Target, probable 2-phosphosulfolactate phosphatase from Aurantimicrobium: MNRPHYQVMCTWGLSGSQRLSVNPDVVIWVNALSQSAPLPLQLDSFPGDSKVLVGSYFDAFAVADWVANYQLEQQRRVIVLIVYSDAETHNVADELAAGAIIERLAQQGLDAMSPEAAVANAAFSQLRNAAAHLIAASEQAQNITLRDDELVLNESLTSADVRVLR
Starting binder, a nanobody: QVQLVESGGGLVQAGGSLRLSCAASGFTGRISIGWWYRQAPGKEREWVAAITVRISRTWYADSVKGRFTISRDNAKNTVYLQMNSLKPEDTAVYYCNVDATGRDLRLYDYWGQGTQVTVSA

Backbone model:
Amino acid sequence: MNRPHYQVMCTWGLSGSQRLSVNPDVVIWVNALSQSAPLPLQLDSFPGDSKVLVGSYFDAFAVADWVANYQLEQQRRVIVLIVYSDAETHNVADELAAGAIIERLAQQGLDAMSPEAAVANAAFSQLRNAAAHLIAASEQAQNITLRDDELVLNESLTSADVRVLR
Amino acid sequence: QVQLVESGGGLVQAGGSLRLSCAASGFTGRISIGWWYRQAPGKEREWVAAITVRISRTWYADSVKGRFTISRDNAKNTVYLQMNSLKPEDTAVYYCNVDATGRDLRLYDYWGQGTQVTVSA
Repeated sequence: MNRPHYQVMCTWGLSGSQRLSVNPDVVIWVNALSQSAPLPLQLDSFPGDSKVLVGSYFDAFAVADWVANYQLEQQRRVIVLIVYSDAETHNVADELAAGAIIERLAQQGLDAMSPEAAVANAAFSQLRNAAAHLIAASEQAQNITLRDDELVLNESLTSADVRVLR
Repeated sequence: QVQLVESGGGLVQAGGSLRLSCAASGFTGRISIGWWYRQAPGKEREWVAAITVRISRTWYADSVKGRFTISRDNAKNTVYLQMNSLKPEDTAVYYCNVDATGRDLRLYDYWGQGTQVTVSA
């Protein structure tokens, strides 16, 4: 396995994760509206010793904090792969959720980003104040009922609130 | 071209203090995370402390908590380890390791050559 060029990477769906020749320590499966959307996740499709988390917009900061804490527990750098749940279409909500996770990671020193991660980070950083509107108006949101608390970054959540699948 | 230069090691009596420095030369990116490790003769290398750049969040091994302080100076691309109340058990070669992010957003990993710390009884 070649040493990865980036610490934080983004890809689309399980097919995207399989195309990358990386061995991530942490996989973050992003589904921005996880309470309202299906979660078709096959855990055995990810590297066997990786941690697998579920991330959305409202818990994005808690997810990032969990990863940063995990890096300290491992006493070494960890490699992070963010996987968008929808492999077929670009989802504004998922990209804003990933961008929020990435910005919080960067604040904690995990800031070597792939091009895809850098774009998501830039989108969140520039659009943060409009994020609730953008998510609600997105194509992904048109077929679901949204709760107001799903549209807001909840900065009160901690690592204990993170959904860890493996 | 990038090199980490550790300094500040030496011989000190138990109870004394030393300050280690780890300065990046030839470096144009930013340090993301600084790490200190140590290795005593006949022992495995062990982690000592870590610091993140942006929030200055710090972590310590249990054996050094309350005695050692990690810090950094971003303008000088330098990471420090202040070692107080030194014990003979702290005798080791101390290694600096940094995770750095280049202007190309790529991840770079650098190690120093180590600096000897010897604490006499």

Residues are numbered sequentially along each chain shown. Every effect described here comes from how a structure prediction model scored the interface; the structures are computed too, and nothing was measured.

The site on the target is largely polar. Helices supply Asn69, Gln71, Leu72, Glu103, Ala106, Gln107 and Gln108, while loops supply His5, Tyr6, Gln7, Gln75, Arg76, Arg77, Gly109, Asp111, Ala112 and Met113. Charge is mixed, with arginines at 76 and 77 and acids at 103 and 111.

In the starting model, the binder's first loop placed Ser32 and Ile33 at the target's Gly109. Its second loop ran along the glutamines, with binder Arg54 forming a salt bridge to target Glu103. Its third loop reached Arg77 through Asp99 and Asp109, and Leu107 settled among Tyr6, Gln7, Arg77 and Ala112. Framework residues Tyr37 and Trp47 met Gln75.

Each step below was tried on the best design so far.

**Step 1: Thr52Val**

Binder Thr52, in the second loop, lay against the target's Gln108. The replacement exchanged its hydroxyl for a methyl group at nearly the same size.

Binding outlook for Thr52Val: likely positive, so valine was carried forward. Val52 kept the contact with Gln108. Nearby, binder Arg57 gained contact with Leu72, while Ile55 lost its contact with Gln107. A likely reason is that a nonpolar side chain suits this packed spot better than a hydroxyl with no recorded hydrogen bond to the target.

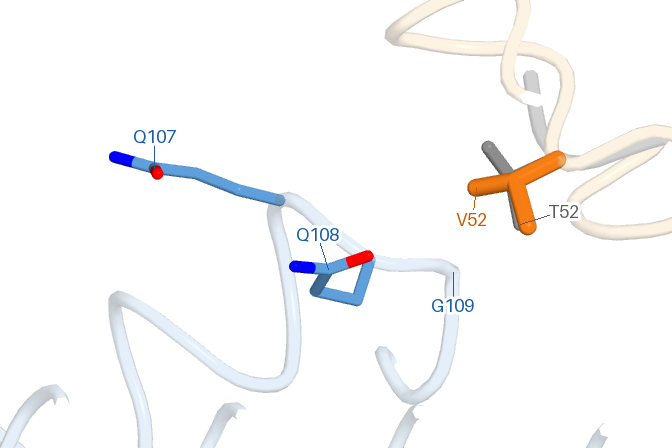
Thr52Val beside target residues Gln107, Gln108 and Gly109, with the old side chain in gray, the new one in orange and the target's residues in blue. Throughout, dashed lines are the polar contacts of just the one model drawn; some don't hold up in repeat predictions, and the text doesn't count them.

**Step 2: Ile33Lys**

Binder Ile33, in the first loop, rested against the target's Gly109. The replacement put a long, positively charged side chain there.

In terms of binding the target, Ile33Lys presumably made the binder far inferior to the best design so far, which stayed unchanged. The model no longer settled on a clear placement, so no new contacts can be read. Probably a charged group fits poorly where a nonpolar one had been packed.

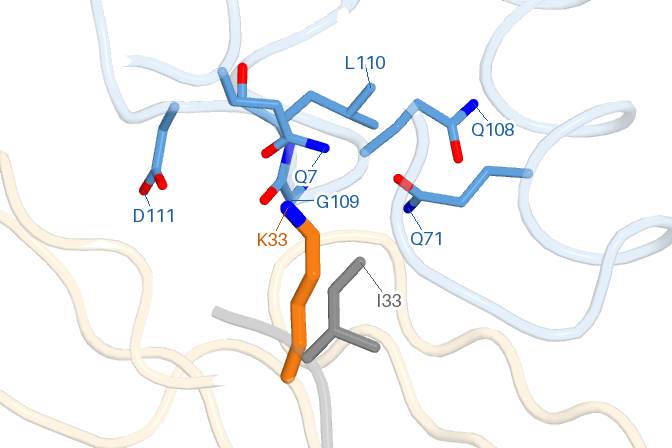
Ile33Lys near target residues Gln71, Gln108, Gly109 and Asp111, with the variant laid onto the earlier design's pose.

**Step 3: Leu107Ala**

Binder Leu107, in the third loop, touched Tyr6, Gln7, Arg77 and Ala112 of the target, and its backbone hydrogen-bonded with the backbone of His5. The replacement cut the side chain down to a single methyl group.

Annotation for Leu107Ala: probably a much worse binder, and leucine was kept. The predicted placement became unclear. The likely cause is lost nonpolar bulk, since alanine is too small to fill the same space.

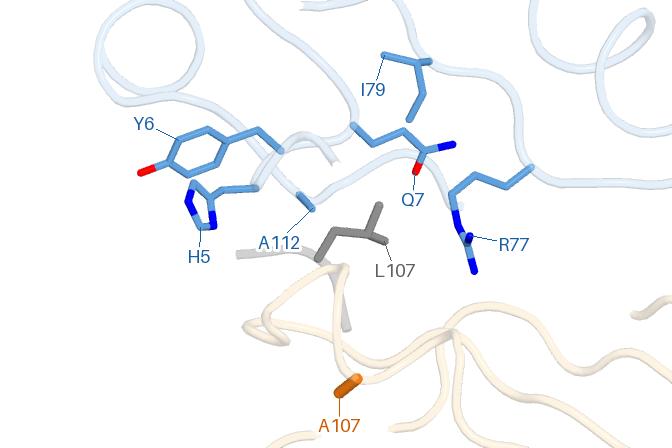
Leu107Ala near target residues His5, Tyr6, Gln7, Arg77 and Ala112, with the variant laid onto the earlier design's pose.

**Step 4: Arg54Lys/Ile55Met/Leu105Gln**

Three binder residues changed together. Arg54 held a salt bridge to target Glu103 and lay against Gln107; Ile55 touched Gln108; Leu105 touched Met113 and shared a backbone-to-backbone hydrogen bond with it.

When Arg54Lys/Ile55Met/Leu105Gln was introduced into the best design so far, predicted binding to the target was greatly weakened, and none of the three was kept. Lys54 still met Gln107 but lost the salt bridge. Met55 touched both Gln107 and Gln108, and Gln105 kept the backbone bond. Binder Arg57 also lost its contacts with Asn69 and Leu72. The missing salt bridge may have contributed, but the three effects cannot be separated.

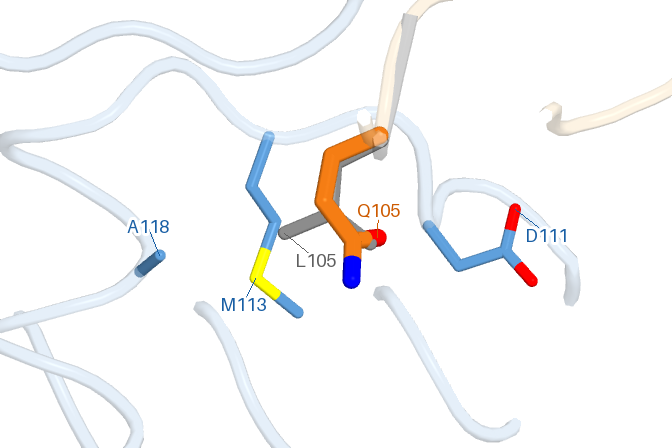
Leu105Gln, one of the three replacements, beside target residues Asp111, Met113 and Ala118.

**Step 5: Ile55Asn/Val98Ile/Asp99Gln**

Binder Ile55 touched the target's Gln108. Val98, in the third loop, had no steady contact with the target. Its neighbor Asp99 formed a salt bridge with Arg77.

Binding outlook for Ile55Asn/Val98Ile/Asp99Gln: likely positive, and all three were carried forward. The side chain of Asn55 hydrogen-bonded to the backbone of Gln107. Gln99 gave up the salt bridge but gained a hydrogen bond to Gln7 and still lay against Arg77. Ile98 again had no steady contact. The new polar contacts plausibly helped, though the model does not show which replacement mattered most.

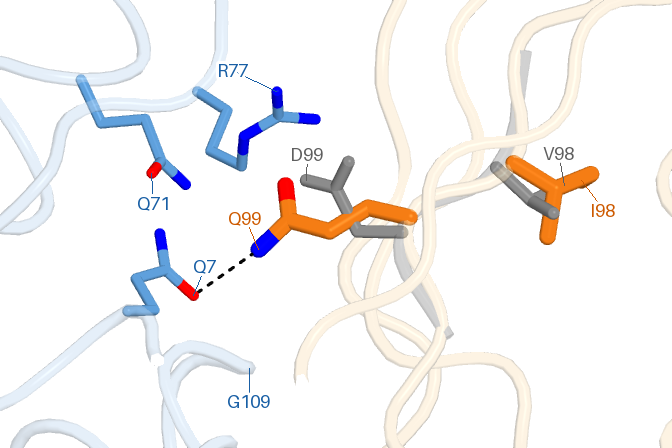
Asp99Gln and Val98Ile beside target residues Gln7, Gln71, Arg77 and Gly109.

**Step 6: Val53Ala/Ile98Val/Leu105Gly**

Neither Val53 nor Ile98 of the binder steadily touched the target. Leu105 contributed its backbone hydrogen bond with Met113. Here Val53 and Leu105 became smaller, and position 98 returned to its starting residue.

In terms of binding the target, Val53Ala/Ile98Val/Leu105Gly presumably made the binder far inferior to the best design so far, so all three were dropped. Gly105 kept the backbone bond, but binder Trp35 lost contact with Arg76 and Leu107 lost contact with Tyr6. Those losses hint at a shifted fit; they do not show which replacement caused it.

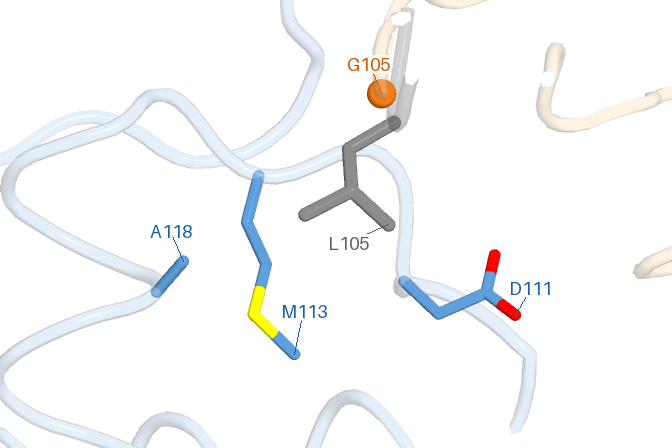
Leu105Gly, one of the three replacements, beside target residues Asp111, Met113 and Ala118.

**Step 7: Leu107Ala**

This replacement returned on the newer background, where binder Leu107 still touched Tyr6, Gln7, Arg77 and Ala112 and kept its backbone bond with His5.

Annotation for Leu107Ala: probably a much worse binder, so leucine stayed. Again no clear placement emerged. The replacements gained in step 5 did not make up for the bulk that alanine presumably lacks.

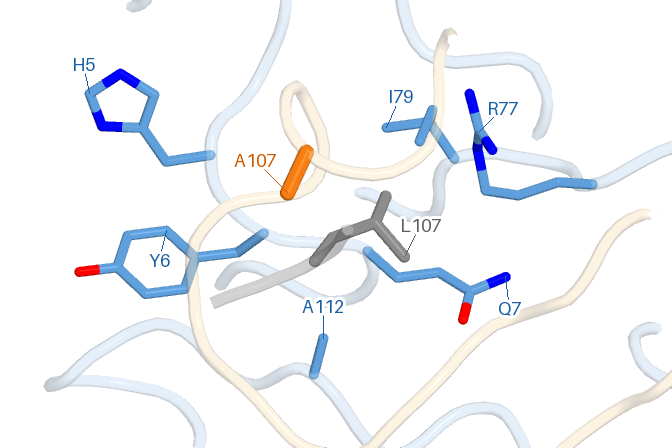
Leu107Ala on the newer background, near target residues His5, Tyr6, Gln7, Arg77 and Ala112, with the variant laid onto the earlier design's pose.

**Step 8: Val53Ala/Thr58Ala/Leu105Gly**

Binder residues Val53 and Thr58, both in the second loop, had no steady target contact. Leu105 held its backbone bond with Met113. This set shared two replacements with step 6 but left Ile98 alone.

When Val53Ala/Thr58Ala/Leu105Gly was introduced into the best design so far, predicted binding to the target was left essentially unchanged, and the set was not adopted. Gly105 kept the backbone bond, which does not depend on a leucine side chain. Set beside step 6, this casts suspicion on Ile98Val, though Thr58Ala also differed, so the comparison is not clean.

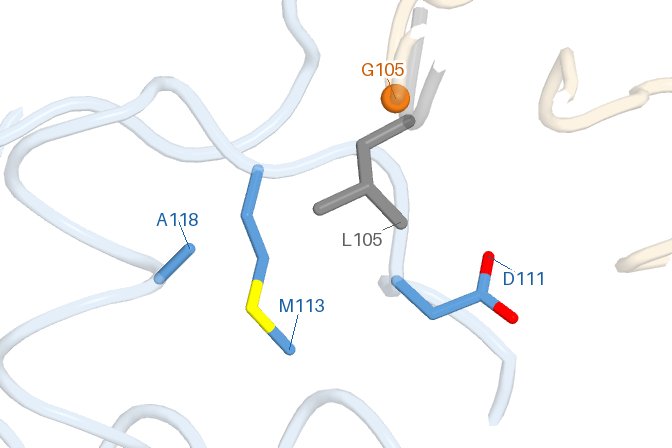
Leu105Gly, one of the three replacements, beside target residues Asp111, Met113 and Ala118.

**Step 9: Ile33Lys**

Lysine was tried again at binder position 33, now on the newer background. Ile33 still rested against the target's Gly109.

Binding outlook for Ile33Lys: likely strongly negative, and isoleucine remained. As before, the binder had no clear predicted placement. The charge of lysine is the likely problem on this background too.

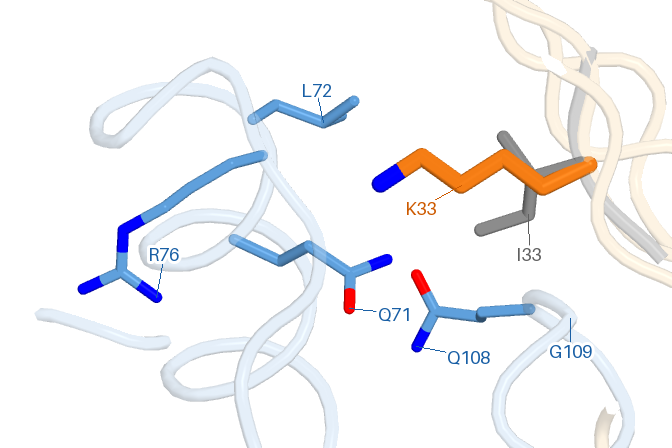
Ile33Lys on the newer background, near target residues Gln71, Leu72, Arg76, Gln108 and Gly109, with the variant laid onto the earlier design's pose.

**Step 10: Arg54Tyr**

Binder Arg54 formed its salt bridge with Glu103 and lay against Ala106 and Gln107. The replacement offered an aromatic ring without a positive charge.

In terms of binding the target, Arg54Tyr presumably made the binder inferior to the best design so far, and arginine was retained. Tyr54 still touched Gln107 but lost Glu103 and Ala106. The likely reason is that tyrosine cannot replace arginine's charge opposite an acid.

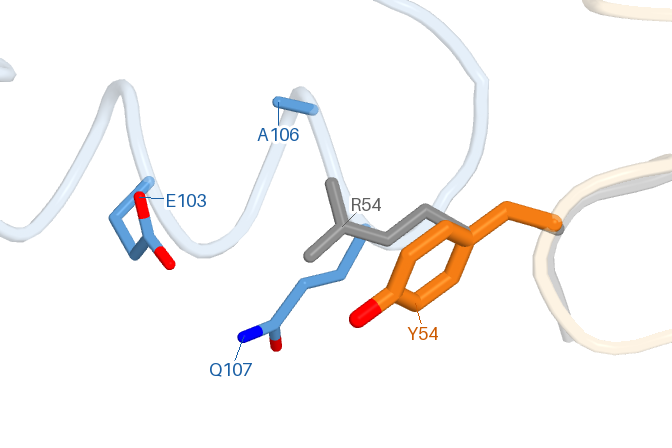
Arg54Tyr beside target residues Glu103, Ala106 and Gln107.

**Step 11: Leu107Lys**

This time binder Leu107, among Tyr6, Gln7, Arg77 and Ala112, gave way to a long side chain with a positive charge.

Annotation for Leu107Lys: probably a much worse binder, so the design kept leucine. The placement was unclear once more. Length alone evidently did not suffice; a positive charge near target Arg77 is probably unfavorable.

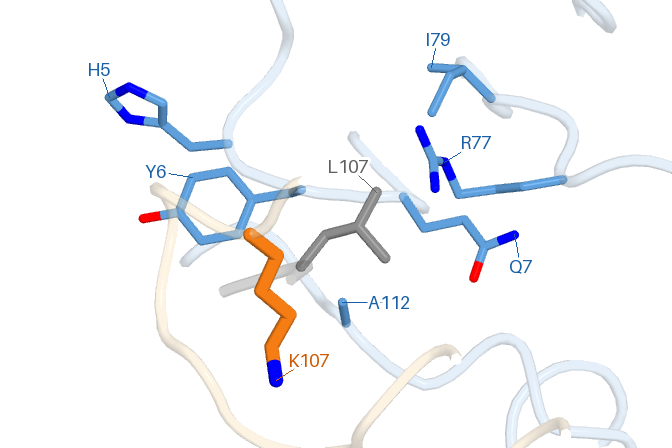
Leu107Lys near target residues His5, Tyr6, Gln7, Arg77 and Ala112, with the variant laid onto the earlier design's pose.

**Step 12: Leu105Tyr**

Binder Leu105 met the target through its backbone bond with Met113. The replacement added a large aromatic side chain.

When Leu105Tyr was introduced into the best design so far, predicted binding to the target was left essentially unchanged, and tyrosine was not adopted. Tyr105 kept the backbone bond and added contacts with Met113 and Ala118. Why those extra contacts brought no predicted gain is not evident from the model.

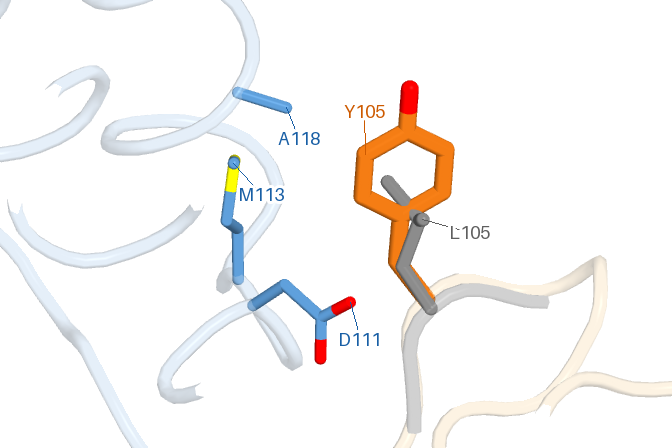
Leu105Tyr beside target residues Asp111, Met113 and Ala118.

**Step 13: Arg54His/Thr101Asp/Arg106Asn**

Binder Arg54 held Glu103; Thr101 hydrogen-bonded to Asp111 and touched Ala112; Arg106 lay against His5 and Tyr6. All three changed at once.

Binding outlook for Arg54His/Thr101Asp/Arg106Asn: likely strongly negative, and none was kept. No clear placement was predicted. Thr101Asp would bring a negative charge toward target Asp111, a plausible source of repulsion, but the shares of the three replacements remain unknown.

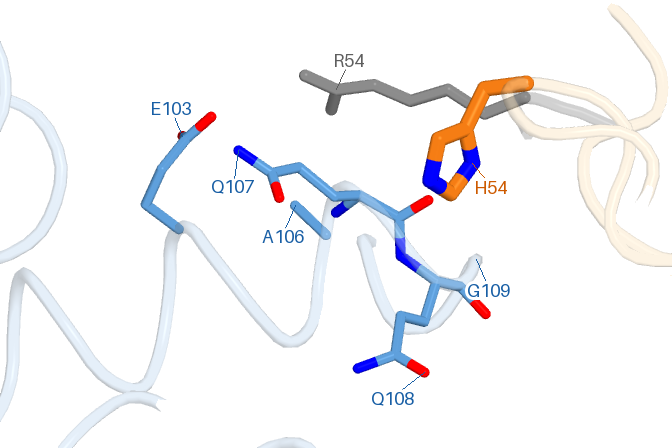
Arg54His, one of the three replacements, near target residues Glu103, Ala106, Gln107 and Gln108, with the variant laid onto the earlier design's pose.

**Step 14: Ile33Arg**

Binder Ile33, against the target's Gly109, was exchanged for arginine, which is larger and positively charged.

In terms of binding the target, Ile33Arg presumably made the binder far inferior to the best design so far, which went forward unaltered. The model gave no dependable placement. As with lysine, a bulky charged group probably does not suit this spot.

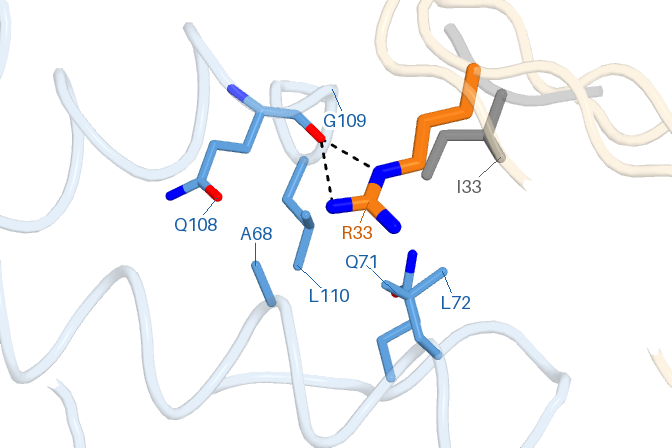
Ile33Arg near target residues Gln71, Leu72, Gln108 and Gly109.

**Step 15: Val52Thr/Arg54Gly/Leu107Ala**

Binder Val52 touched Gln108, Arg54 held Glu103, and Leu107 sat among Tyr6, Gln7, Arg77 and Ala112. The set returned position 52 to its starting residue and shortened the other two.

Annotation for Val52Thr/Arg54Gly/Leu107Ala: probably a much worse binder, and all three were rejected. The placement was again unclear. Leu107Ala alone had been predicted to do similar harm, so it may account for much of this, leaving the other two unresolved.

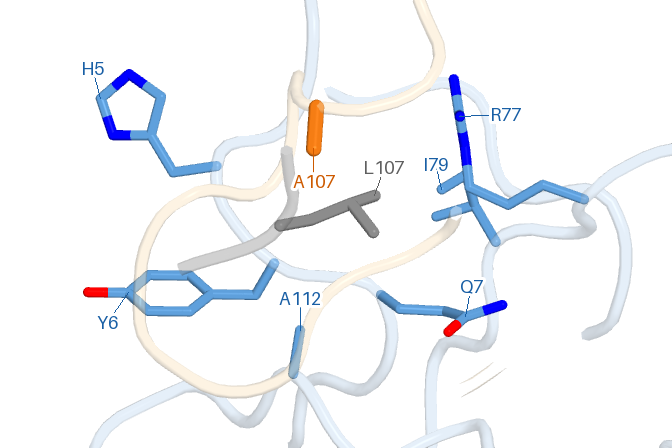
Leu107Ala, one of the three replacements, near target residues His5, Tyr6, Gln7, Arg77 and Ala112, with the variant laid onto the earlier design's pose.

**Step 16: Ile33Thr**

Threonine is smaller than isoleucine and polar, but uncharged. It replaced binder Ile33 against the target's Gly109.

When Ile33Thr was introduced into the best design so far, predicted binding to the target was weakened, and isoleucine stayed. Thr33 only grazed Gly109. The likely reason is its smaller nonpolar surface.

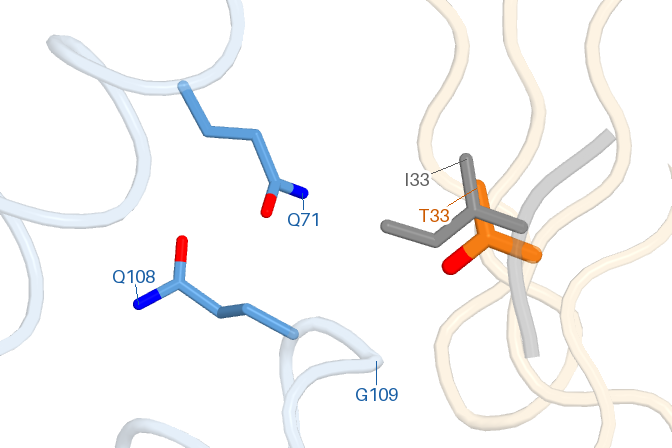
Ile33Thr beside target residues Gln71, Gln108 and Gly109.

**Step 17: Arg57Lys**

Binder Arg57, in the second loop, hydrogen-bonded to the target's Gln108. Lysine preserved the positive charge in a different side chain.

Binding outlook for Arg57Lys: likely neutral, so arginine was left in place. Lys57 made no steady contact with the target. The lost hydrogen bond apparently contributed little to the prediction.

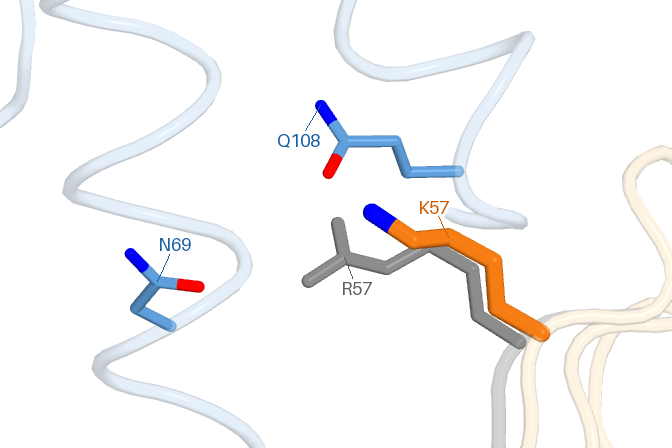
Arg57Lys beside target residues Asn69 and Gln108.

**The final design and its lessons**

The overall best was the design reached at step 5, carrying Thr52Val/Ile55Asn/Val98Ile/Asp99Gln. It was predicted to bind far better than the start.

Final binder: QVQLVESGGGLVQAGGSLRLSCAASGFTGRISIGWWYRQAPGKEREWVAAIVVRNSRTWYADSVKGRFTISRDNAKNTVYLQMNSLKPEDTAVYYCNIQATGRDLRLYDYWGQGTQVTVSA

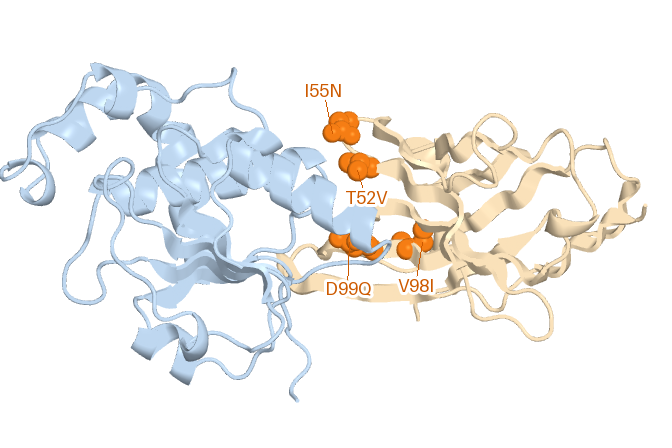
The whole final complex, with the target in pale blue, the binder in pale orange and the side chains that differ from the start as orange spheres.

The predictions favor a nonpolar anchor at binder position 107, large enough to fill the space among Tyr6, Gln7, Arg77 and Ala112: both alanine and lysine fared far worse than leucine. Position 33, against Gly109, also favors nonpolar bulk. Threonine was worse there, and lysine and arginine much worse.

At position 54, the predictions favor arginine facing Glu103. Tyrosine alone was worse; lysine, histidine and glycine appeared only in poor combinations, so their own effects are less certain. Valine is favored over threonine at position 52. Asparagine at 55 and glutamine at 99 offer polar contacts with Gln107 and Gln7, but they arrived together with Ile98, so their separate worth is unknown. Restoring valine at 98 is best avoided, with the caution that it was tested only in a group.

Position 105 appears tolerant: tyrosine was neutral alone and glycine neutral in one combination, consistent with its contact running through the backbone. Lysine was also tolerated at 57. Asp109, facing Arg77, and Trp35, lying along Gln71, Gln75 and Arg76, were never changed; keeping them is prudent rather than proven. Overall, the predictions favor nonpolar bulk at 33 and 107, a positive charge opposite Glu103, and no added positive charge at either nonpolar anchor.